Q: What chemical problem does this site on HndB, a bacterial NADP-reducing hydrogenase subunit, pose for an antibody?

A: Nonpolar side chains and exposed backbone near the end of a helix lie among acidic loops and a pair of arginines. A binder has to cover the greasy part while accommodating both kinds of charge around it.

Q: The target sequence is: MGKIKSLEELMKIKENTLKNVKMREEGKRGRIIVAMGTCGIAAGAKDTLKAIVETLSELNIDDISVVQSGCMGLCEVEPTIKVELDGEVPVIYGHVTPENAKRIIKSHIVAGEQVGELIVKRGEE

The starting antibody Fv, numbered sequentially along each of its heavy and light chains, is: VH: QVQLVQSGAEVKKPGASVKVSCKASGYISKTDLIHWVRQAPGQGLEWMGYIIPILGMIKYNEKFKGKATMTSDTSASTAYMELSSLRSDDTAVYYCARSGYLRRKLDYWGQGTTVTVSS VL: DIVMTQSPSTLSASVGDRVTITCKASQSIYRFLAWYQQKPGKAPKLLISDASKLQSGVPSRFSGSGSGTEFTLTISSLQPDDFATYFCQQYYTTTLTFGQGTKLEIK

How firm is the evidence on its mutants?

A: All structures and effects on binding are a prediction model's plausible guesses, not measurements. Each mutant is compared with the baseline, the best design so far.

Q: How would you characterise the impact of heavy R103A on the bound state?

A: The bound state is predicted to be destabilised. In CDR-H3, heavy R103 lies against target D86 and forms a salt bridge with it, despite the like charge of target R29 nearby. The mutant has no reliable pose, but losing that pairing is a plausible cost.

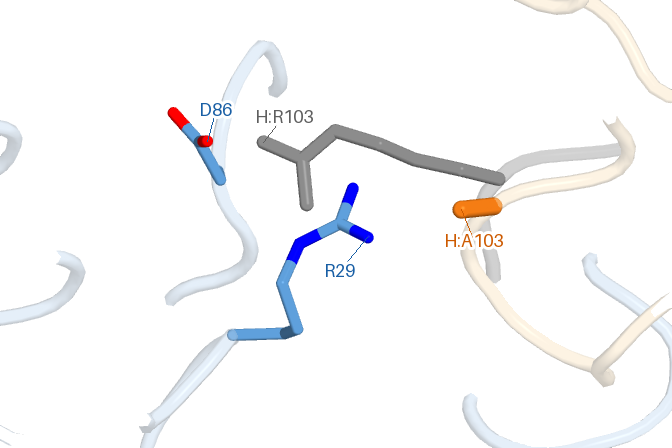
Heavy R103A beside target R29 and D86, with the old side chain gray, the new one orange and target residues blue. The close-ups each come from a single predicted structure, whose polar contacts are dashed; some don't hold up in repeat predictions, and the text doesn't count them.

Q: True or false: with light T94S, the antibody no longer binds as well as the baseline.

A: True, it is predicted to bind less well. Light T94 in CDR-L3 rests on target G112 and hydrogen-bonds to target E113. Serine keeps the hydroxyl, so the missing methyl may matter for packing or orientation, though the mutant's placement is uncertain.

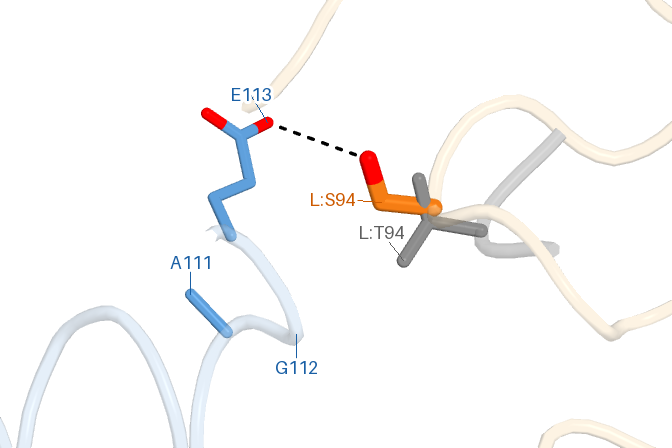
Light T94S with target A111, G112 and E113.

Q: Evaluate heavy Y101P: better binder, worse binder, or equivalent?

A: A worse binder, as modelled. This CDR-H3 tyrosine covers target I109 and V110 and hydrogen-bonds to target D63. Proline lacks both its reach and its hydroxyl and may bend the loop. No trustworthy pose emerges.

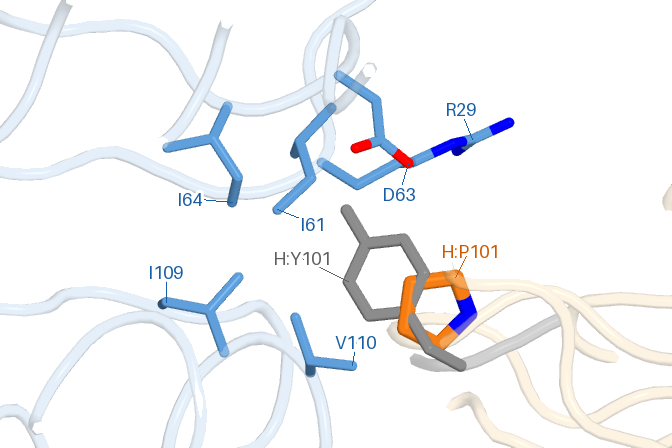
Heavy Y101P with target residues including D63, I109 and V110.

Q: Would light Y92V tighten or loosen the grip on the target?

A: Loosen it, the prediction says. Light Y92 in CDR-L3 only grazes target G87, and the mutant cannot be placed with confidence, so the contacts explain little.

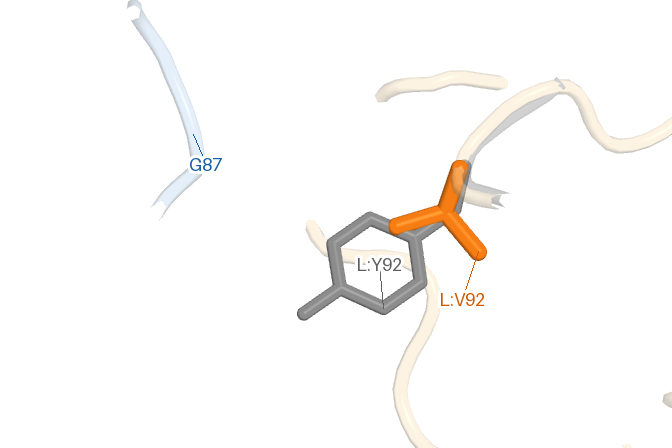
Light Y92V, laid onto the earlier design's pose, near target G87.

Q: Summarise the binding consequence of heavy Y50M.

A: Reduced binding is expected. Heavy Y50 in CDR-H2 hydrogen-bonds to the backbone of target A111. Methionine has no hydroxyl to offer, which probably accounts for the loss, although its binding geometry is unresolved.

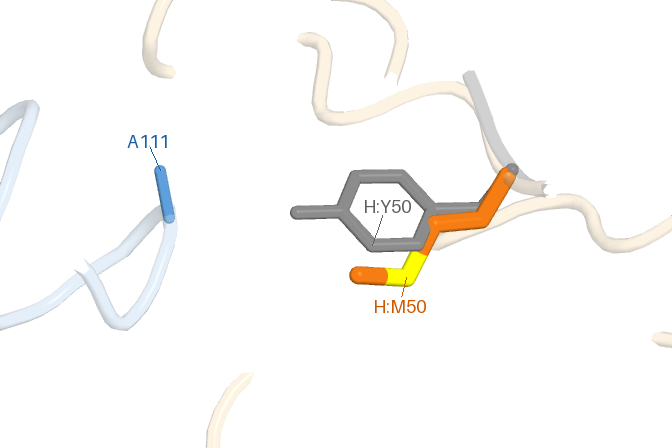
Heavy Y50M, laid onto the earlier design's pose, near target A111.

Q: What consequence does light Y30L have for binding?

A: Predicted binding becomes stronger. The CDR-L1 tyrosine hardly reaches target G87, whereas leucine settles against it. Glycine leaves its backbone exposed, and a compact aliphatic group may fit there more closely. Heavy L102 loses its contact with target L85, but the mutant still becomes the baseline.

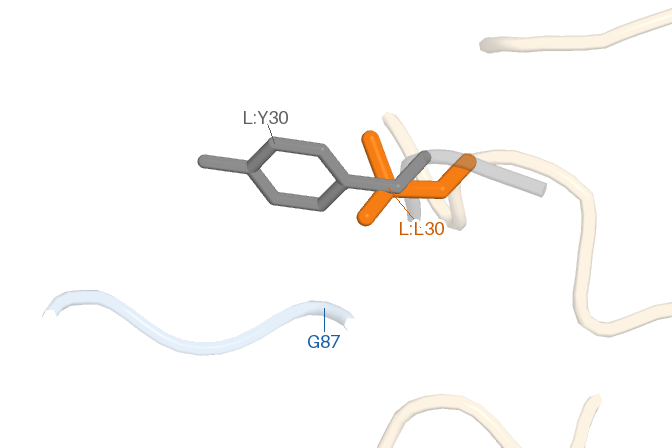
Light Y30L with target G87.

Q: How does heavy I54G affect the bound state?

A: It is stabilised in the model, and the change is kept. Neither residue at this CDR-H2 position makes lasting contact with the target, so the contacts give no reason. Glycine might let the loop adopt a less strained shape.

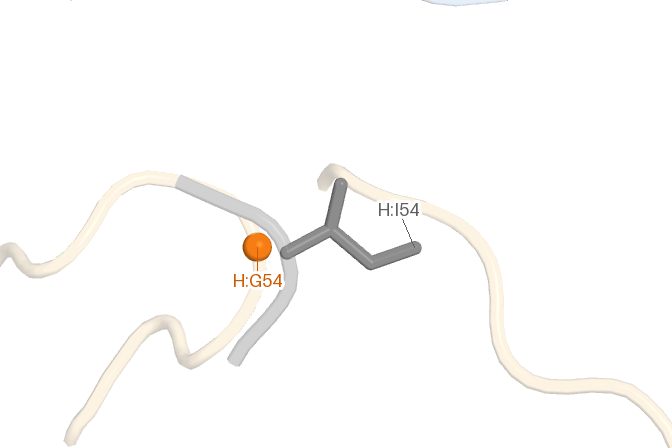
Heavy I54G, with no target residue close enough to draw.

Q: True or false: heavy L55K binds less well than the baseline.

A: True, and by a large predicted margin. Heavy L55 in CDR-H2 nestles against target K106 and V110. Lysine would bring positive charge next to another lysine and a nonpolar valine, a likely mismatch, though there is no dependable pose to show it.

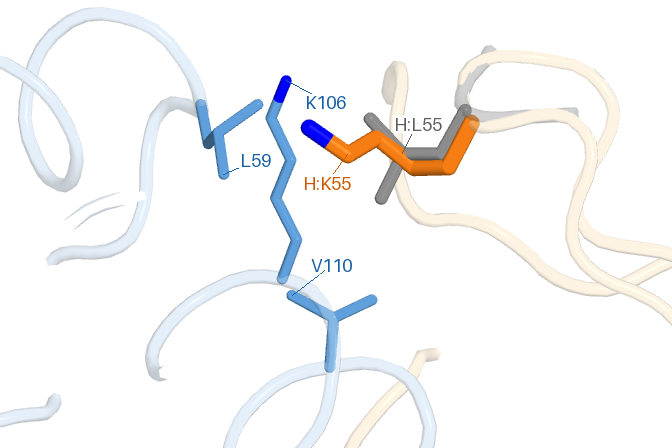
Heavy L55K, laid onto the earlier design's pose, with target L59, K106 and V110.

Q: Is heavy L55W a better binder, a worse one, or equivalent?

A: A far worse one by prediction, with no settled pose. Tryptophan is hydrophobic but probably too bulky for leucine's place beside target K106 and V110. Taken with lysine, it suggests that both size and nonpolar character matter here.

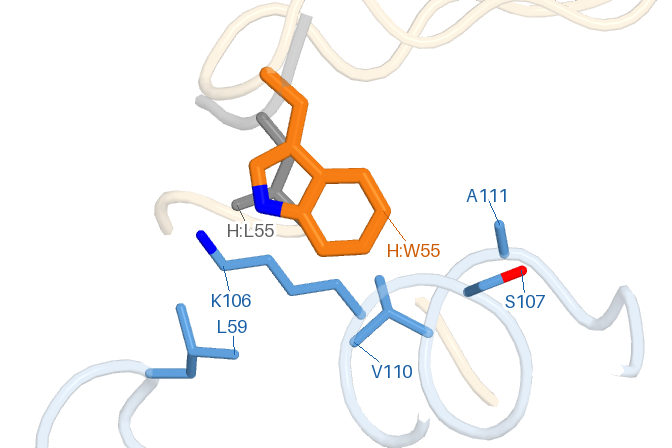
Heavy L55W, laid onto the earlier design's pose, with target residues including K106, V110 and A111.

Q: Would light Y92L tighten or loosen the grip?

A: Tighten it, as computed, so it joins the baseline. Leucine merely brushes target G87, as tyrosine does, leaving the gain unexplained by contacts. Since valine fares worse on an earlier baseline, smallness alone is an unlikely reason; leucine's length and branching may suit the loop better.

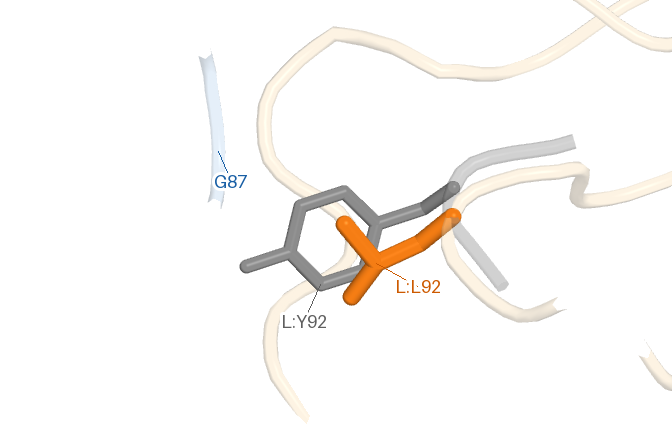
Light Y92L with target G87.

Q: Summarise what heavy Y101W means for binding.

A: Greatly reduced binding is predicted. The tyrosine now contacts target I61 as well as I109 and V110, and still hydrogen-bonds to target D63. The mutant's pose is doubtful, but a larger ring without the hydroxyl presumably cannot reproduce that fit.

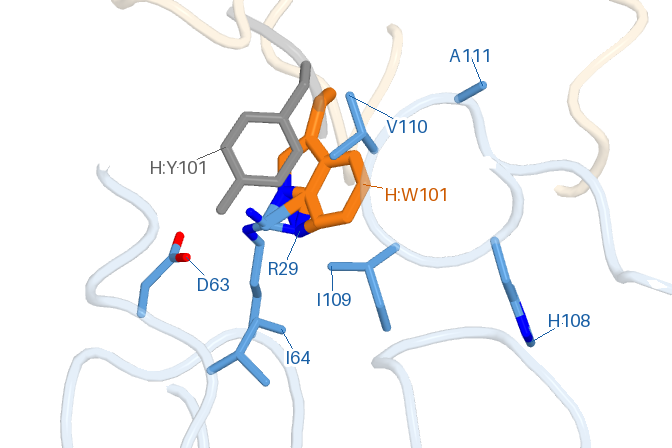
Heavy Y101W with target residues including D63, I109 and V110.

Q: What consequence does heavy L102D have?

A: Essentially none; predicted binding is about the same. Like leucine, aspartate at this CDR-H3 position lies against target R29, and it adds a salt bridge there. However, it also approaches the negative target D63. Elsewhere, heavy R103 no longer sits close to target R29, while heavy T31 and I52 lose their packing on target I61 and V110, respectively. Gains and costs may cancel, and the baseline keeps leucine.

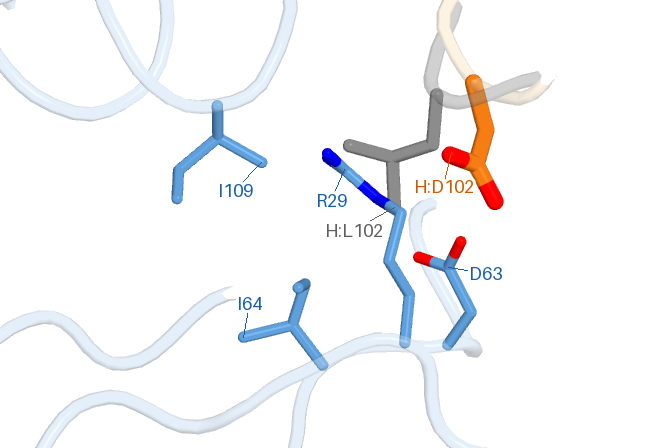
Heavy L102D with target R29, D63, I64 and I109.

Q: How would you characterise the bound state with heavy Y101D?

A: Strongly destabilised in the prediction, with no convincing pose. Aspartate gives up the ring that covers target I61, I109 and V110, and would face target D63 with a like charge. All three replacements suggest that this spot suits tyrosine's combination of ring and hydroxyl.

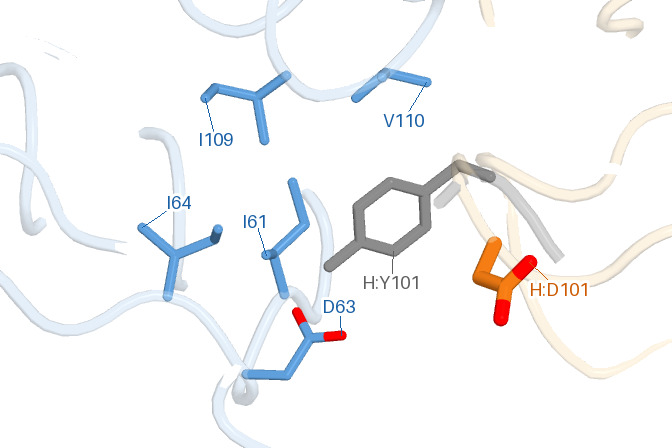
Heavy Y101D with target I61, D63, I64, I109 and V110.

Q: True or false: with light F32L, binding falls short of the baseline.

A: True, modelled binding is weaker. The CDR-L1 phenylalanine lies over target D86 and G87, whereas leucine contacts target R24 instead. A flat ring probably covers that stretch of loop better.

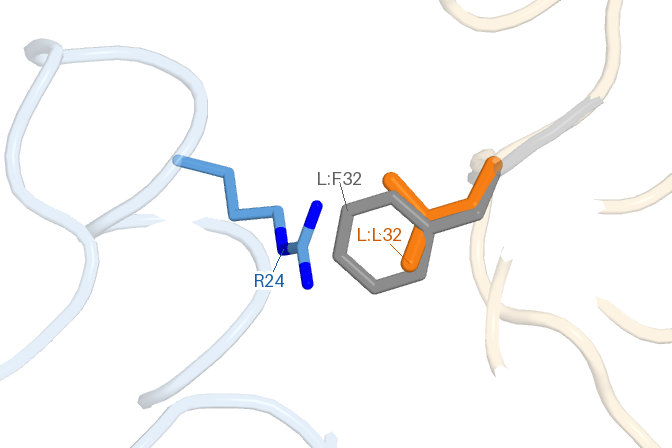
Light F32L near target R24, with the old binder laid onto the new pose.

Q: Evaluate heavy R104M: better, worse, or equivalent?

A: A better binder by prediction, and the new baseline. The CDR-H3 arginine hydrogen-bonds to the backbone of target V110 and A111, residues that methionine only skims. The benefit may come from its neighbours: heavy Y101 gains a backbone hydrogen bond to target R29 and packing against target D63, and heavy T31 shifts from target I61 to L59. Heavy R103 loses its salt bridge to target D86, a cost apparently outweighed.

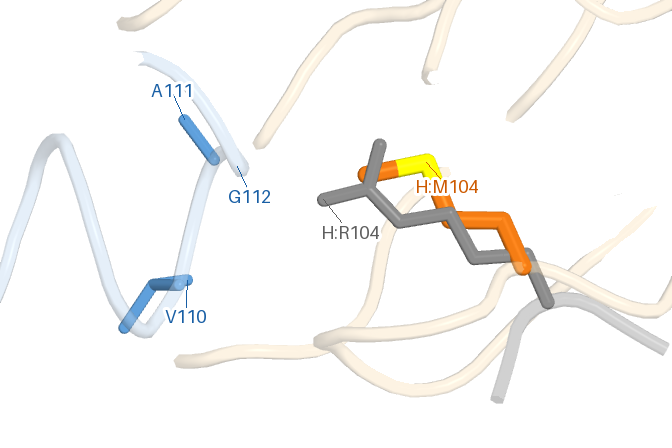
Heavy R104M with target V110, A111 and G112.

Q: Would light T94L tighten or loosen the grip?

A: Loosen it greatly, according to the model. Threonine's contacts with target G112 and E113 vanish, leucine finds no stable partner, and the antibody takes a different pose. Together with serine, this suggests that the position needs both a hydroxyl and a small branched shape.

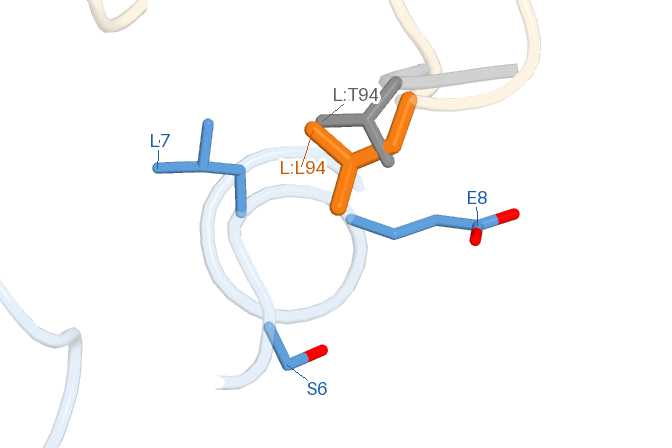
Light T94L near target S6, L7 and E8, with the old binder laid onto the new pose.

Q: Which design comes out best overall?

A: The one combining heavy I54G/R104M with light Y30L/Y92L. It is predicted to bind far better than the start, and its interface is modelled with confidence.

Its sequence is: VH: QVQLVQSGAEVKKPGASVKVSCKASGYISKTDLIHWVRQAPGQGLEWMGYIIPGLGMIKYNEKFKGKATMTSDTSASTAYMELSSLRSDDTAVYYCARSGYLRMKLDYWGQGTTVTVSS VL: DIVMTQSPSTLSASVGDRVTITCKASQSILRFLAWYQQKPGKAPKLLISDASKLQSGVPSRFSGSGSGTEFTLTISSLQPDDFATYFCQQYLTTTLTFGQGTKLEIK

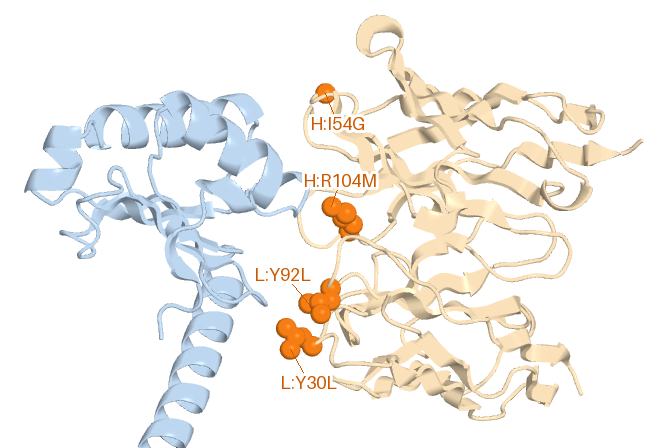
The whole final complex, with the target pale blue, the binder pale orange and side chains that differ from the start as orange spheres.

Q: What does this target want from a binder?

A: The predictions favor nonpolar cover around target I109, V110 and A111, edged with well-placed hydroxyls. That means tyrosine at heavy 101 reaching target D63, a medium-sized hydrophobe at heavy 55, tyrosine at heavy 50 for the backbone of target A111, and threonine at light 94 for target E113. Heavy I52 and M57 add packing, while heavy K59 and light R31 pair with target E113 and D86, respectively, though no mutant tests those four.

Around target D86 and G87, they favor arginine at heavy 103, an aromatic ring at light 32, and leucines at light 30 and 92. Glycine at heavy 54 and methionine at heavy 104 help despite little or no direct contact. They weigh against positive charge or extra bulk at heavy 55, valine at light 92, and replacing heavy Y101 or light T94, and they show no reward for a salt bridge from heavy 102 that also brings like charges together.